The target was a bacterial RelE/ParE family toxin from a type II toxin-antitoxin system.

Target sequence: MLSETFEVQFTDEAIANYDRLDADMKRRVNTALNTLVNNPLFGPNITKLHGRYAGLYRYRVGRYRIIYRIDKQHRKCIIRGIRTRGKAYAP

Starting nanobody, numbered sequentially along the chain: EVQLVESGGGLVQPGGSLRLSCAASGGRLAFMRVGWFRQAPGKEREFVAAIQEILGSIAYADSVKGRFTISADNSKNTAYLQMNSLKPEDTAVYYCAKIGALGASDWGQGTLVTVSS

Here is the predicted structure of the unmutated complex.
């Protein structure tokens, strides 16, 4: 169950966010994505969001946050954005 | 939804080589898992190889390891299957598809590879 991998999908906005990253941050984000495919629910950099952001998670990569949603039934991790801490939760 | 178009199939002698192409439109290949499958006459479609560039992920079926190489060129939004040391058993229609958690989708039309003397 948790040991099975997840499919990673990107929204168009997340792709645009990714494209703006420098090469070093792209490498670090790619490493983070590999962690997420194995366990998107728990980890030292993972926080489940609450309140008006309920249903979303964040993964910390330096000053950036990967904002994502999990579809457990279909084993998908949908990347909604890759943004700095101050801008991470835009809808 | 992505549109995938295969090309590069043909007739080749045993021991020969072919390179198949899977050109994508309507989506960016680098951000999805894309794979090659093949179906020989009278057989079920079987997995051959897959790539997801953003994850650095490549996988092969045991029957093709060491002979086939999957790659991608993101500037052309195209995936490739380099097939070396071809055997008659490799004769099949080869398909490109997007691979999701629920299975393969967005299938291309297929390209025929025939390995025969």
């Amino acid at each position: 169950m948790l040991s099975e991998t997840f499919e990673v999908q990107f929204t168009d906005e997340a792709i645009a966010n990714y494209d703006r990253l420098d090469a070093d941050m792209k490498r670090r984000v790619n490493t983070a994505l590999n962690t997420l495919v194995n366990n998107p629910l728990f980890g030292p950099n993972i926080t489940k969001l609450h309140g008006r952001y309920a249903g979303l998670y964040r993964y910390r990569v330096g000053r950036y946050r990967i904002i994502y949603r999990i579809d457990k039934q279909h084993r998908k991790c949908i990347i909604r954005g890759i943004r700095t801490r101050g801008k991470a939760y835009a809808p | 939804e992505v549109q995938l178009v295969e090309s590069g199939g043909g007739l080749v002698q045993p021991g020969g080589s072919l390179r198949l192409s899977c050109a994508a439109s309507g989506g960016r290949l680098a951000f999805m898992r894309v794979g090659w499958f093949r179906q020989a006459p009278g057989k079920e479609r079987e997995f051959v190889a897959a790539i997801q560039e953003i994850l650095g992920s490549i996988a092969y079926a045991d029957s093709v390891k060491g002979r086939f190489t999957i790659s991608a060129d993101n500037s052309k939004n195209t995936a490739y299957l380099q097939m070396n040391s071809l055997k008659p058993e490799d004769t099949a229609v080869y398909y490109c598809a997007k691979i999701g958690a629920l299975g393969a989708s967005d299938w291309g039309q297929g390209t025929l590879v025939t390995v025969s003397s």

All structures and binding effects described here were computed, and none was measured.

## Round 1: Three loops at once

The nanobody swaps Phe31Lys, Leu55Ile and Gly100Asn together gave a far poorer predicted binder. In the starting design, Phe31 in CDR1 lay against the target's Phe10, Ile15 and Tyr18. Leu55 in CDR2 rested on target Leu33 and Asn34, with a backbone hydrogen bond to the latter, while Gly100 in CDR3 only grazed Glu7. The variant could not be placed reliably on the target. A charge on a hydrophobic patch was a plausible cause, though no swap was isolated.

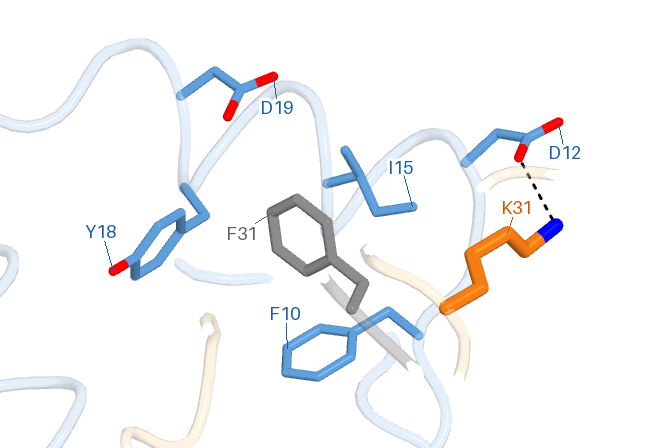
Phe31Lys near target Phe10, Ile15 and Tyr18, with the old side chain gray, the new one orange and target residues blue. Here and below, any dashes link polar atoms that lie close in one sampled model; the discussion ignores those that don't recur across predictions.

## Round 2: An arginine in CDR1

Arg28Trp was predicted to impair binding severely. The binder's Arg28 had lain along target Ile15 and formed a salt bridge with Asp19, and with tryptophan no dependable complex emerged. An indole offers ample nonpolar surface but no positive charge, so the lost ion pair, the added bulk or both probably mattered.

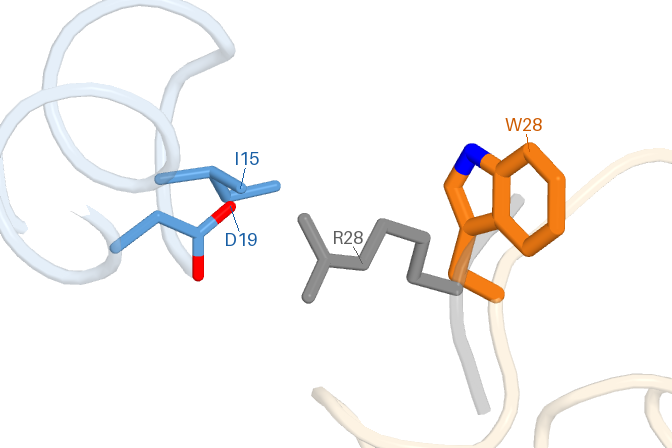
Arg28Trp beside target Ile15 and Asp19.

## Round 3: Leucine at 31

On its own, Phe31Leu was computed to be strongly unfavorable, leaving the binding geometry uncertain. Leucine kept the hydrophobic character but gave up the flat ring that had met target Phe10, Ile15 and Tyr18. This suggested that the patch needed more than a greasy side chain.

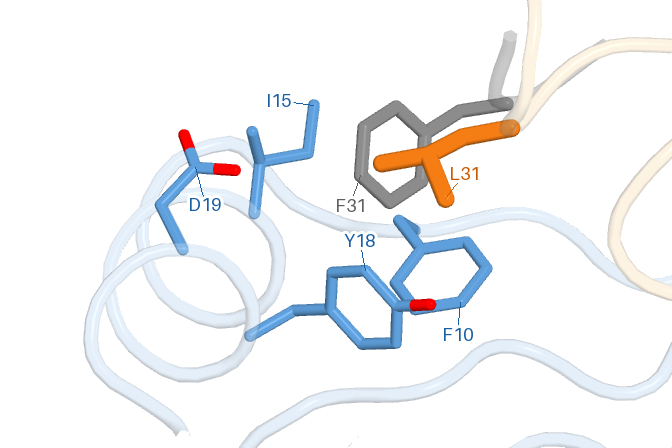
Phe31Leu with target Phe10, Ile15 and Tyr18.

## Round 4: Tyrosine and aspartate

Pairing Phe31Tyr with Leu55Asp was expected to hurt greatly, and the nanobody found no convincing position. Tyrosine added a hydroxyl near the target's Phe10 and Ile15, and aspartate put a charge where leucine had covered target Leu33. Polar groups are costly to bury without partners, so either could have been responsible.

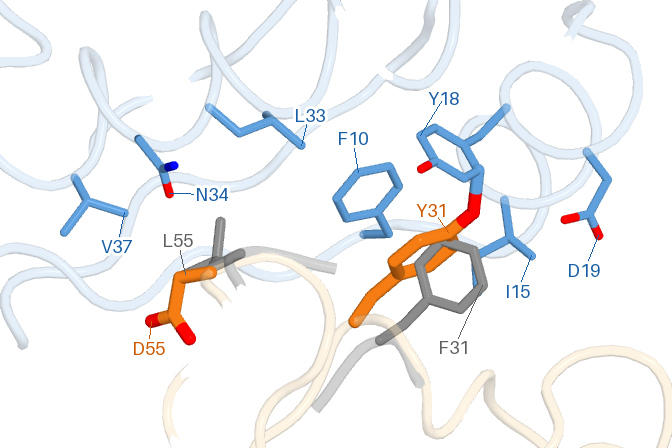
Phe31Tyr and Leu55Asp with target Phe10, Ile15, Tyr18, Leu33 and Asn34.

## Round 5: Arginine at 31

With Phe31Arg, the nanobody was predicted to bind far worse. No trustworthy arrangement replaced the old contacts with target Phe10, Ile15 and Tyr18. Arginine can stack on aromatic rings, but its charged, flexible side chain was apparently a poor substitute here.

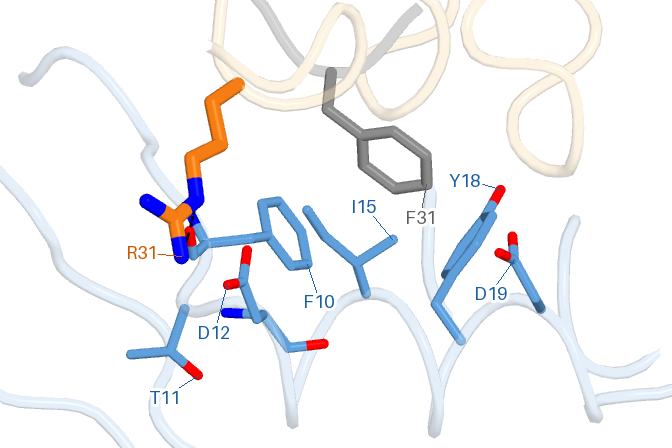
Phe31Arg among target Phe10, Asp12, Ile15, Tyr18 and Asp19.

## Round 6: Positions 57 and 99

Ser57Arg and Ile99Val together were predicted to improve binding, and both were carried forward. The binder's Ser57 in CDR2 had made no lasting contact, whereas arginine reached the target's Leu2 and Val37 and hydrogen-bonded to Asn34. Its long aliphatic stem and polar tip suited this mixed surface. Position 99 in CDR3 had no consistent partner before or after, so arginine was the likelier contributor, although this round did not separate them.

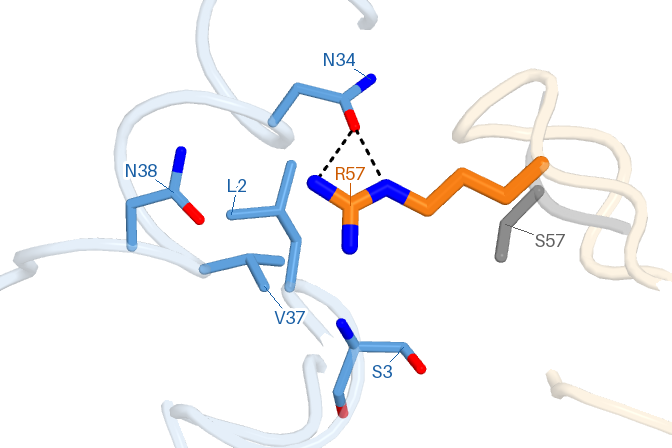
Ser57Arg with target Leu2, Asn34 and Val37.

## Round 7: Two arginines

Relative to the new best design so far, Arg33Leu with Arg57Tyr was computed to be highly unfavorable. Tyrosine kept none of the binder Arg57's contacts with target Leu2, Val37 and Asn34. Binder position 33 in CDR1 did not engage the target consistently as either residue. The visible loss was therefore at 57, though an indirect effect from 33 remained possible.

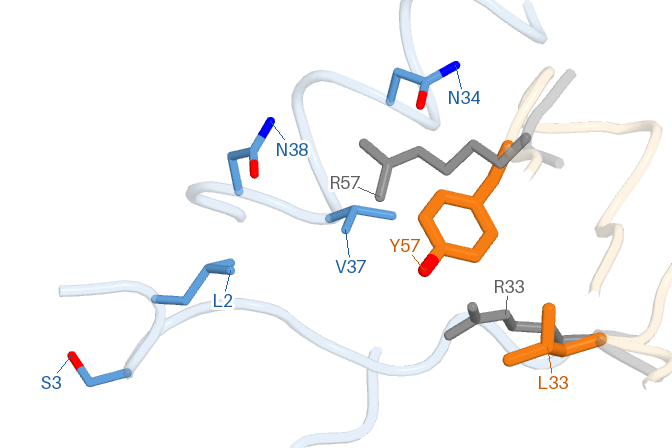
Arg57Tyr and Arg33Leu with target Leu2, Asn34 and Val37.

## Round 8: Histidine at 55

Leu55His produced a much poorer predicted binder. The binder's Leu55 had by now been nestled against Leu33, Asn34 and Val37 on a target helix, retaining its backbone hydrogen bond to Asn34. With histidine, the docking became unreliable. A flat, polar ring probably matched the two aliphatic neighbors less well than leucine did.

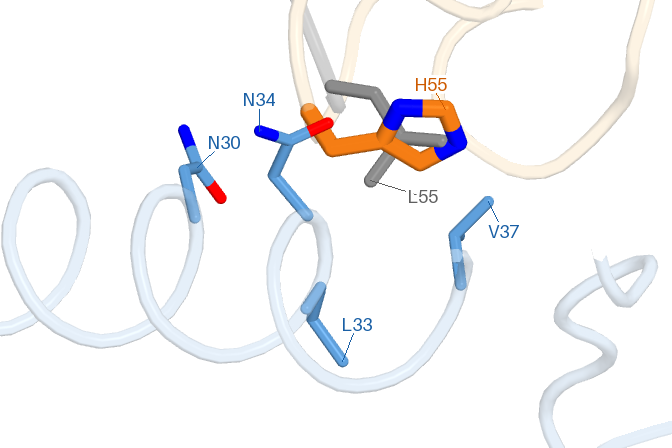
Leu55His beside target Leu33, Asn34 and Val37.

## Round 9: Histidine and lysine

The combination of Phe31His and Arg57Lys was expected to hurt badly, and it yielded no credible complex. Histidine offered a smaller, more polar ring to target Phe10, Ile15 and Tyr18. Lysine preserved the charge at binder position 57 but lacked the guanidinium group available for bonding to target Asn34. Their separate costs were unknown.

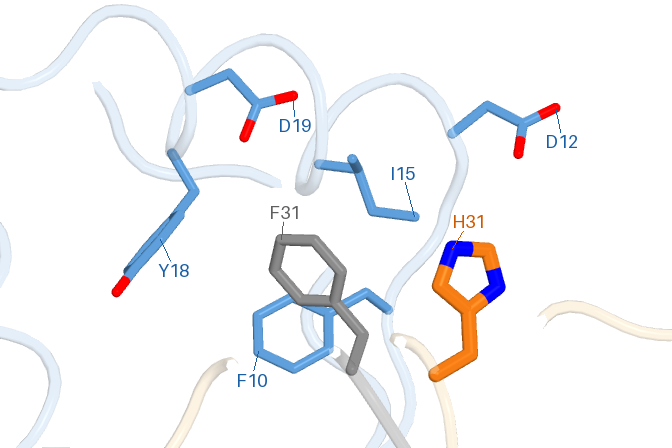
Phe31His with target Phe10, Ile15 and Tyr18.

## Round 10: Leucine at 31 revisited

Phe31Leu, now made in the design carrying Arg57 and Val99, was again predicted to impair binding sharply. This time leucine was modelled against the same target residues as phenylalanine: Phe10, Ile15 and Tyr18. The list of partners thus did not explain the loss. Presumably the aromatic ring fitted them more closely.

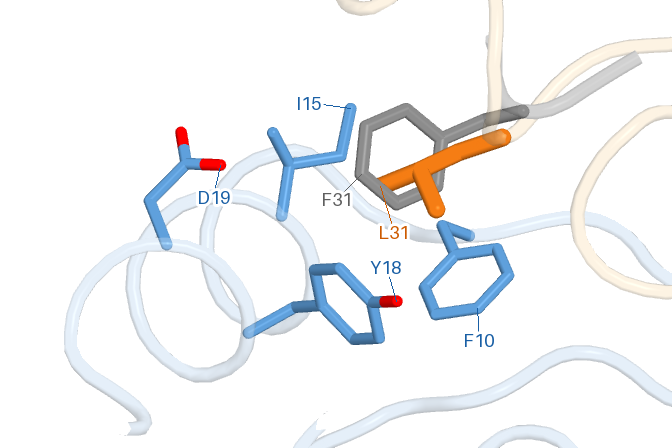
Phe31Leu against target Phe10, Ile15 and Tyr18.

## Round 11: Tryptophan at 31

The Phe31Trp variant was predicted to bind much worse. Tryptophan still met the target's Phe10, Ile15 and Tyr18, but the binder's Ile54 lost its contact with target Leu33. The larger ring may have displaced the adjacent CDR2 loop. Taken with the leucine results, this pointed to a site selective for size and shape.

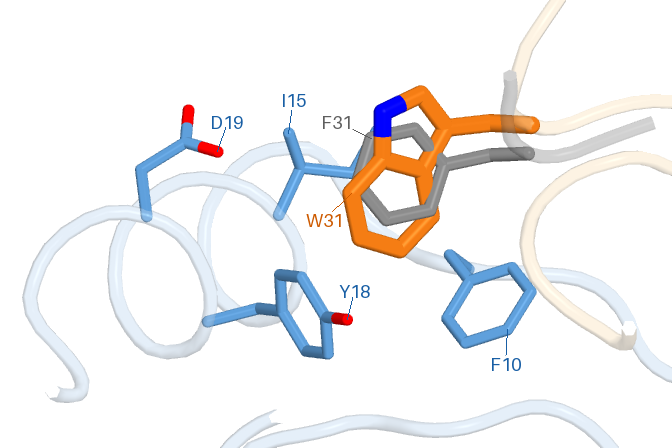
Phe31Trp against target Phe10, Ile15 and Tyr18.

## Round 12: Positions 30, 52 and 54

Ala30Lys, Gln52Asn and Ile54Leu jointly made a better predicted binder, which became the best design so far. Lys30 in CDR1 brushed target Tyr18, where alanine had made no regular contact. In CDR2, Asn52 exchanged glutamine's glancing touch on target Val8 for a hydrogen bond to Glu4. Leu54 kept isoleucine's packing on target Phe10, Tyr18 and Leu33 and its backbone hydrogen bond to Asn30, and added packing against Asn30.

Elsewhere, binder Ala59 gained target Met1 and binder Leu102 gained Arg75. Binder Ala101 lost its backbone bond to Glu7 but settled on Phe6. The interface appeared to have adjusted broadly, and no single swap could be credited.

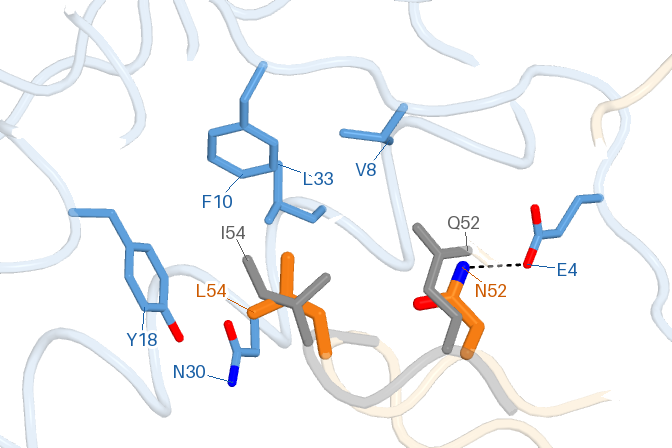
Ile54Leu and Gln52Asn with target Glu4, Val8, Phe10, Tyr18, Asn30 and Leu33.

## Round 13: Serine at 57

The reversion Arg57Ser was computed to be unfavorable. In this background, the binder's arginine had leaned on target Glu4 and hydrogen-bonded to Asn34. Serine held neither, presumably being too short, and a new contact between binder Val99 and target Leu2 did not compensate. This single swap supported arginine's contribution in round 6.

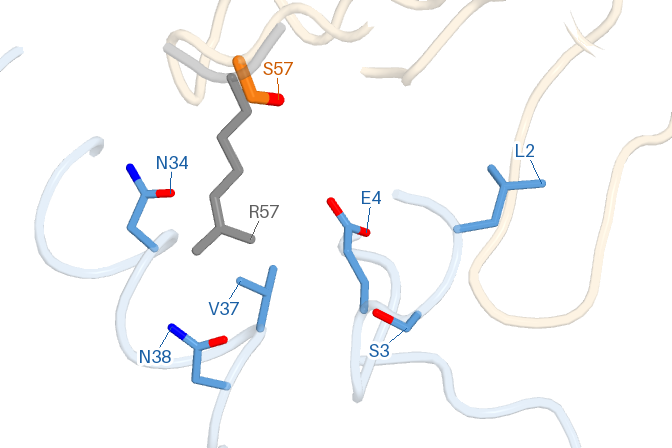
Arg57Ser with target Leu2, Glu4 and Asn34.

## Round 14: Alanine at 33

Arg33Ala was expected to help, and it was kept. The binder's Arg33 had by then come to rest on target Leu2 and Glu4, forming a salt bridge with Glu4, whereas alanine only skimmed Leu2. However, binder Phe37 in the framework and Val99 gained contacts with target Met1, and binder Ala50 with Leu2. Binder Leu54 lost target Leu33.

Removing the long side chain seemingly let the target's hydrophobic N-terminus settle against the nanobody. That packing may have outweighed the salt bridge, whose charges could also be satisfied by water.

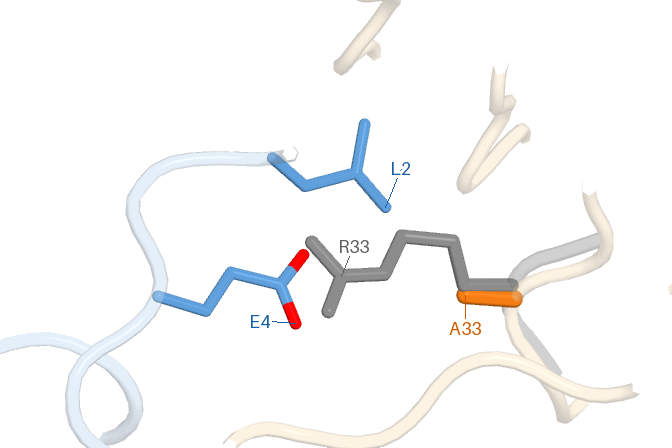
Arg33Ala beside target Leu2 and Glu4.

## Round 15: Two rings in CDR2

Leu54His plus Leu55Phe was predicted to impair binding heavily, leaving no well-defined complex. The binder's Leu54 had contacted target Phe10, Tyr18 and Asn30, and Leu55 had covered Leu33, Asn34 and Val37. Rigid rings may have disturbed both this packing and the loop's two backbone hydrogen bonds, but the blame could not be divided.

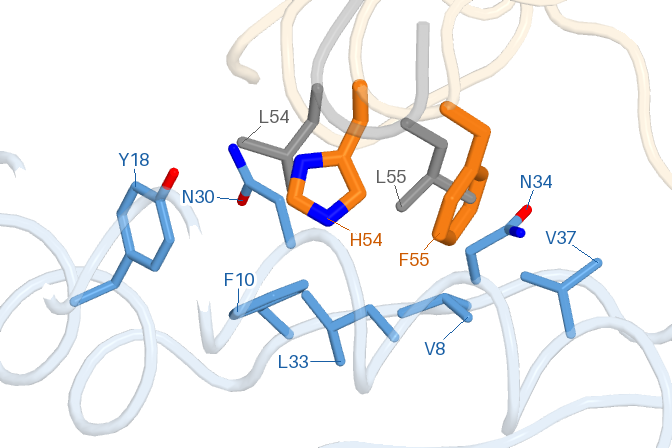
Leu54His and Leu55Phe with target Phe10, Tyr18, Asn30, Leu33, Asn34 and Val37.

## Round 16: The base of CDR3

Lys98Leu gave a poorer predicted binder. The binder's lysine had only just reached target Glu7, and leucine had no regular partner. So faint a contact explained little, although a longer-range attraction to the glutamate or support for the loop could have been lost.

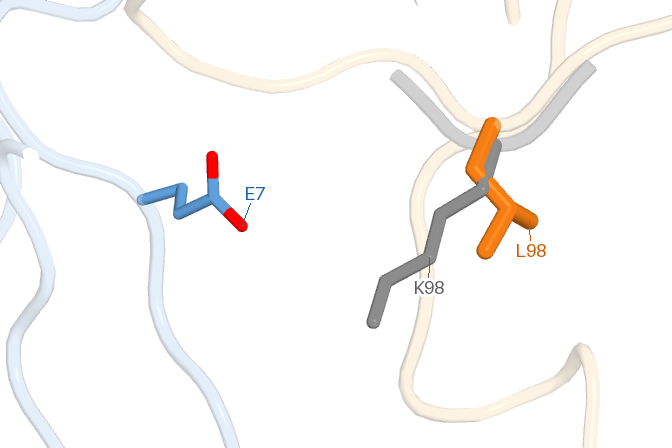
Lys98Leu near target Glu7.

## Round 17: Positions 30, 53 and 57

A design with Lys30Gly, Glu53Gln and Arg57Asn was predicted to bind worse. Glycine gave up a light touch on target Tyr18, and binder position 53 had no persistent contact either way. Arg57 had lain on target Glu4 while hydrogen-bonding to Asn34 and the backbone of Ser3; asparagine bonded only to Glu4.

Binder Leu54 regained target Leu33 and Leu55 picked up Glu4, but binder Ala59 and Val99 lost Leu2 and Met1, respectively. The result fitted a need for reach at 57, without isolating it.

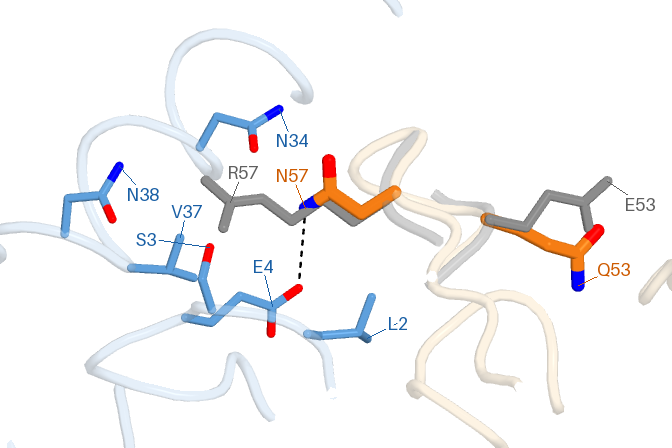
Arg57Asn and Glu53Gln with target Ser3, Glu4 and Asn34.

## Round 18: Positions 55 and 99

Leu55Trp with Val99Ile was computed to be very unfavorable, and the nanobody's placement became doubtful. Both swaps added bulk at occupied sites: binder Leu55 had sat on target Leu33, Asn34 and Val37, and Val99 on Met1. Crowding by tryptophan seemed likelier, since Ile99 had been accommodated in the starting design, though the surroundings had since changed.

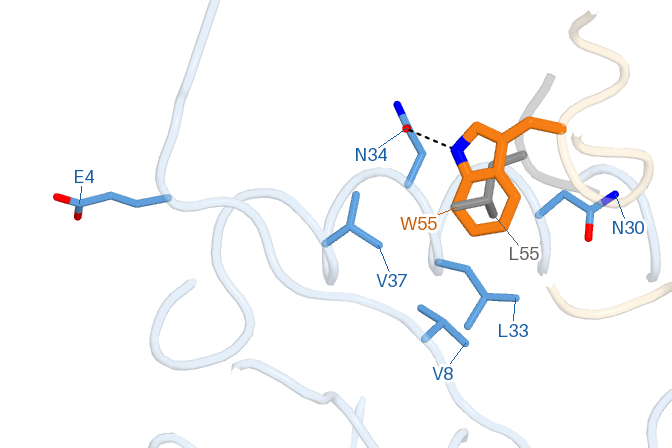
Leu55Trp with target Leu33, Asn34 and Val37.

## What the predictions favor

The best design overall came from round 14 and carried Ala30Lys, Arg33Ala, Gln52Asn, Ile54Leu, Ser57Arg and Ile99Val. It was predicted to bind far better than the start, with a confidently modelled interface.

Final sequence: EVQLVESGGGLVQPGGSLRLSCAASGGRLKFMAVGWFRQAPGKEREFVAAINELLGRIAYADSVKGRFTISADNSKNTAYLQMNSLKPEDTAVYYCAKVGALGASDWGQGTLVTVSS

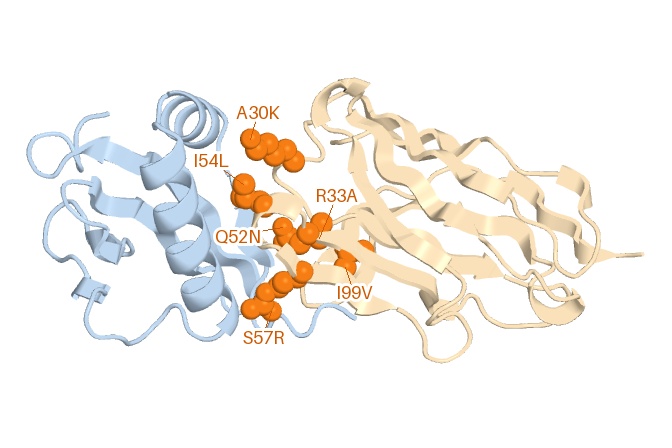
The final complex, with the target pale blue, the binder pale orange and side chains that differ from the start as orange spheres.

The predictions favor a closely fitted hydrophobic core: binder Phe31 on target Phe10, Ile15 and Tyr18, with leucines at 54 and 55 against the helix bearing Asn30 and Asn34, each bonded to it through the backbone. Around this core they favor Arg28 paired with target Asp19, a long Arg57 spanning Ser3, Glu4 and Asn34, and Lys98 near Glu7. Asn52, bonded to target Glu4, also belonged to the best design, though like Leu54 it was never tested alone.

A small residue at binder position 33 appears to make room for target Met1 and Leu2 against binder Phe37, Phe47, Ala50, Ala59 and Val99. In CDR3, Ala101 and Leu102 add packing on target Phe6, His74 and Arg75.

The predictions argue against replacing the binder's Phe31, even with another hydrophobic residue, against rings or charge at 55, and against losing the arginines at 28 and 57. Apart from histidine, the evidence at 55 came from combined swaps.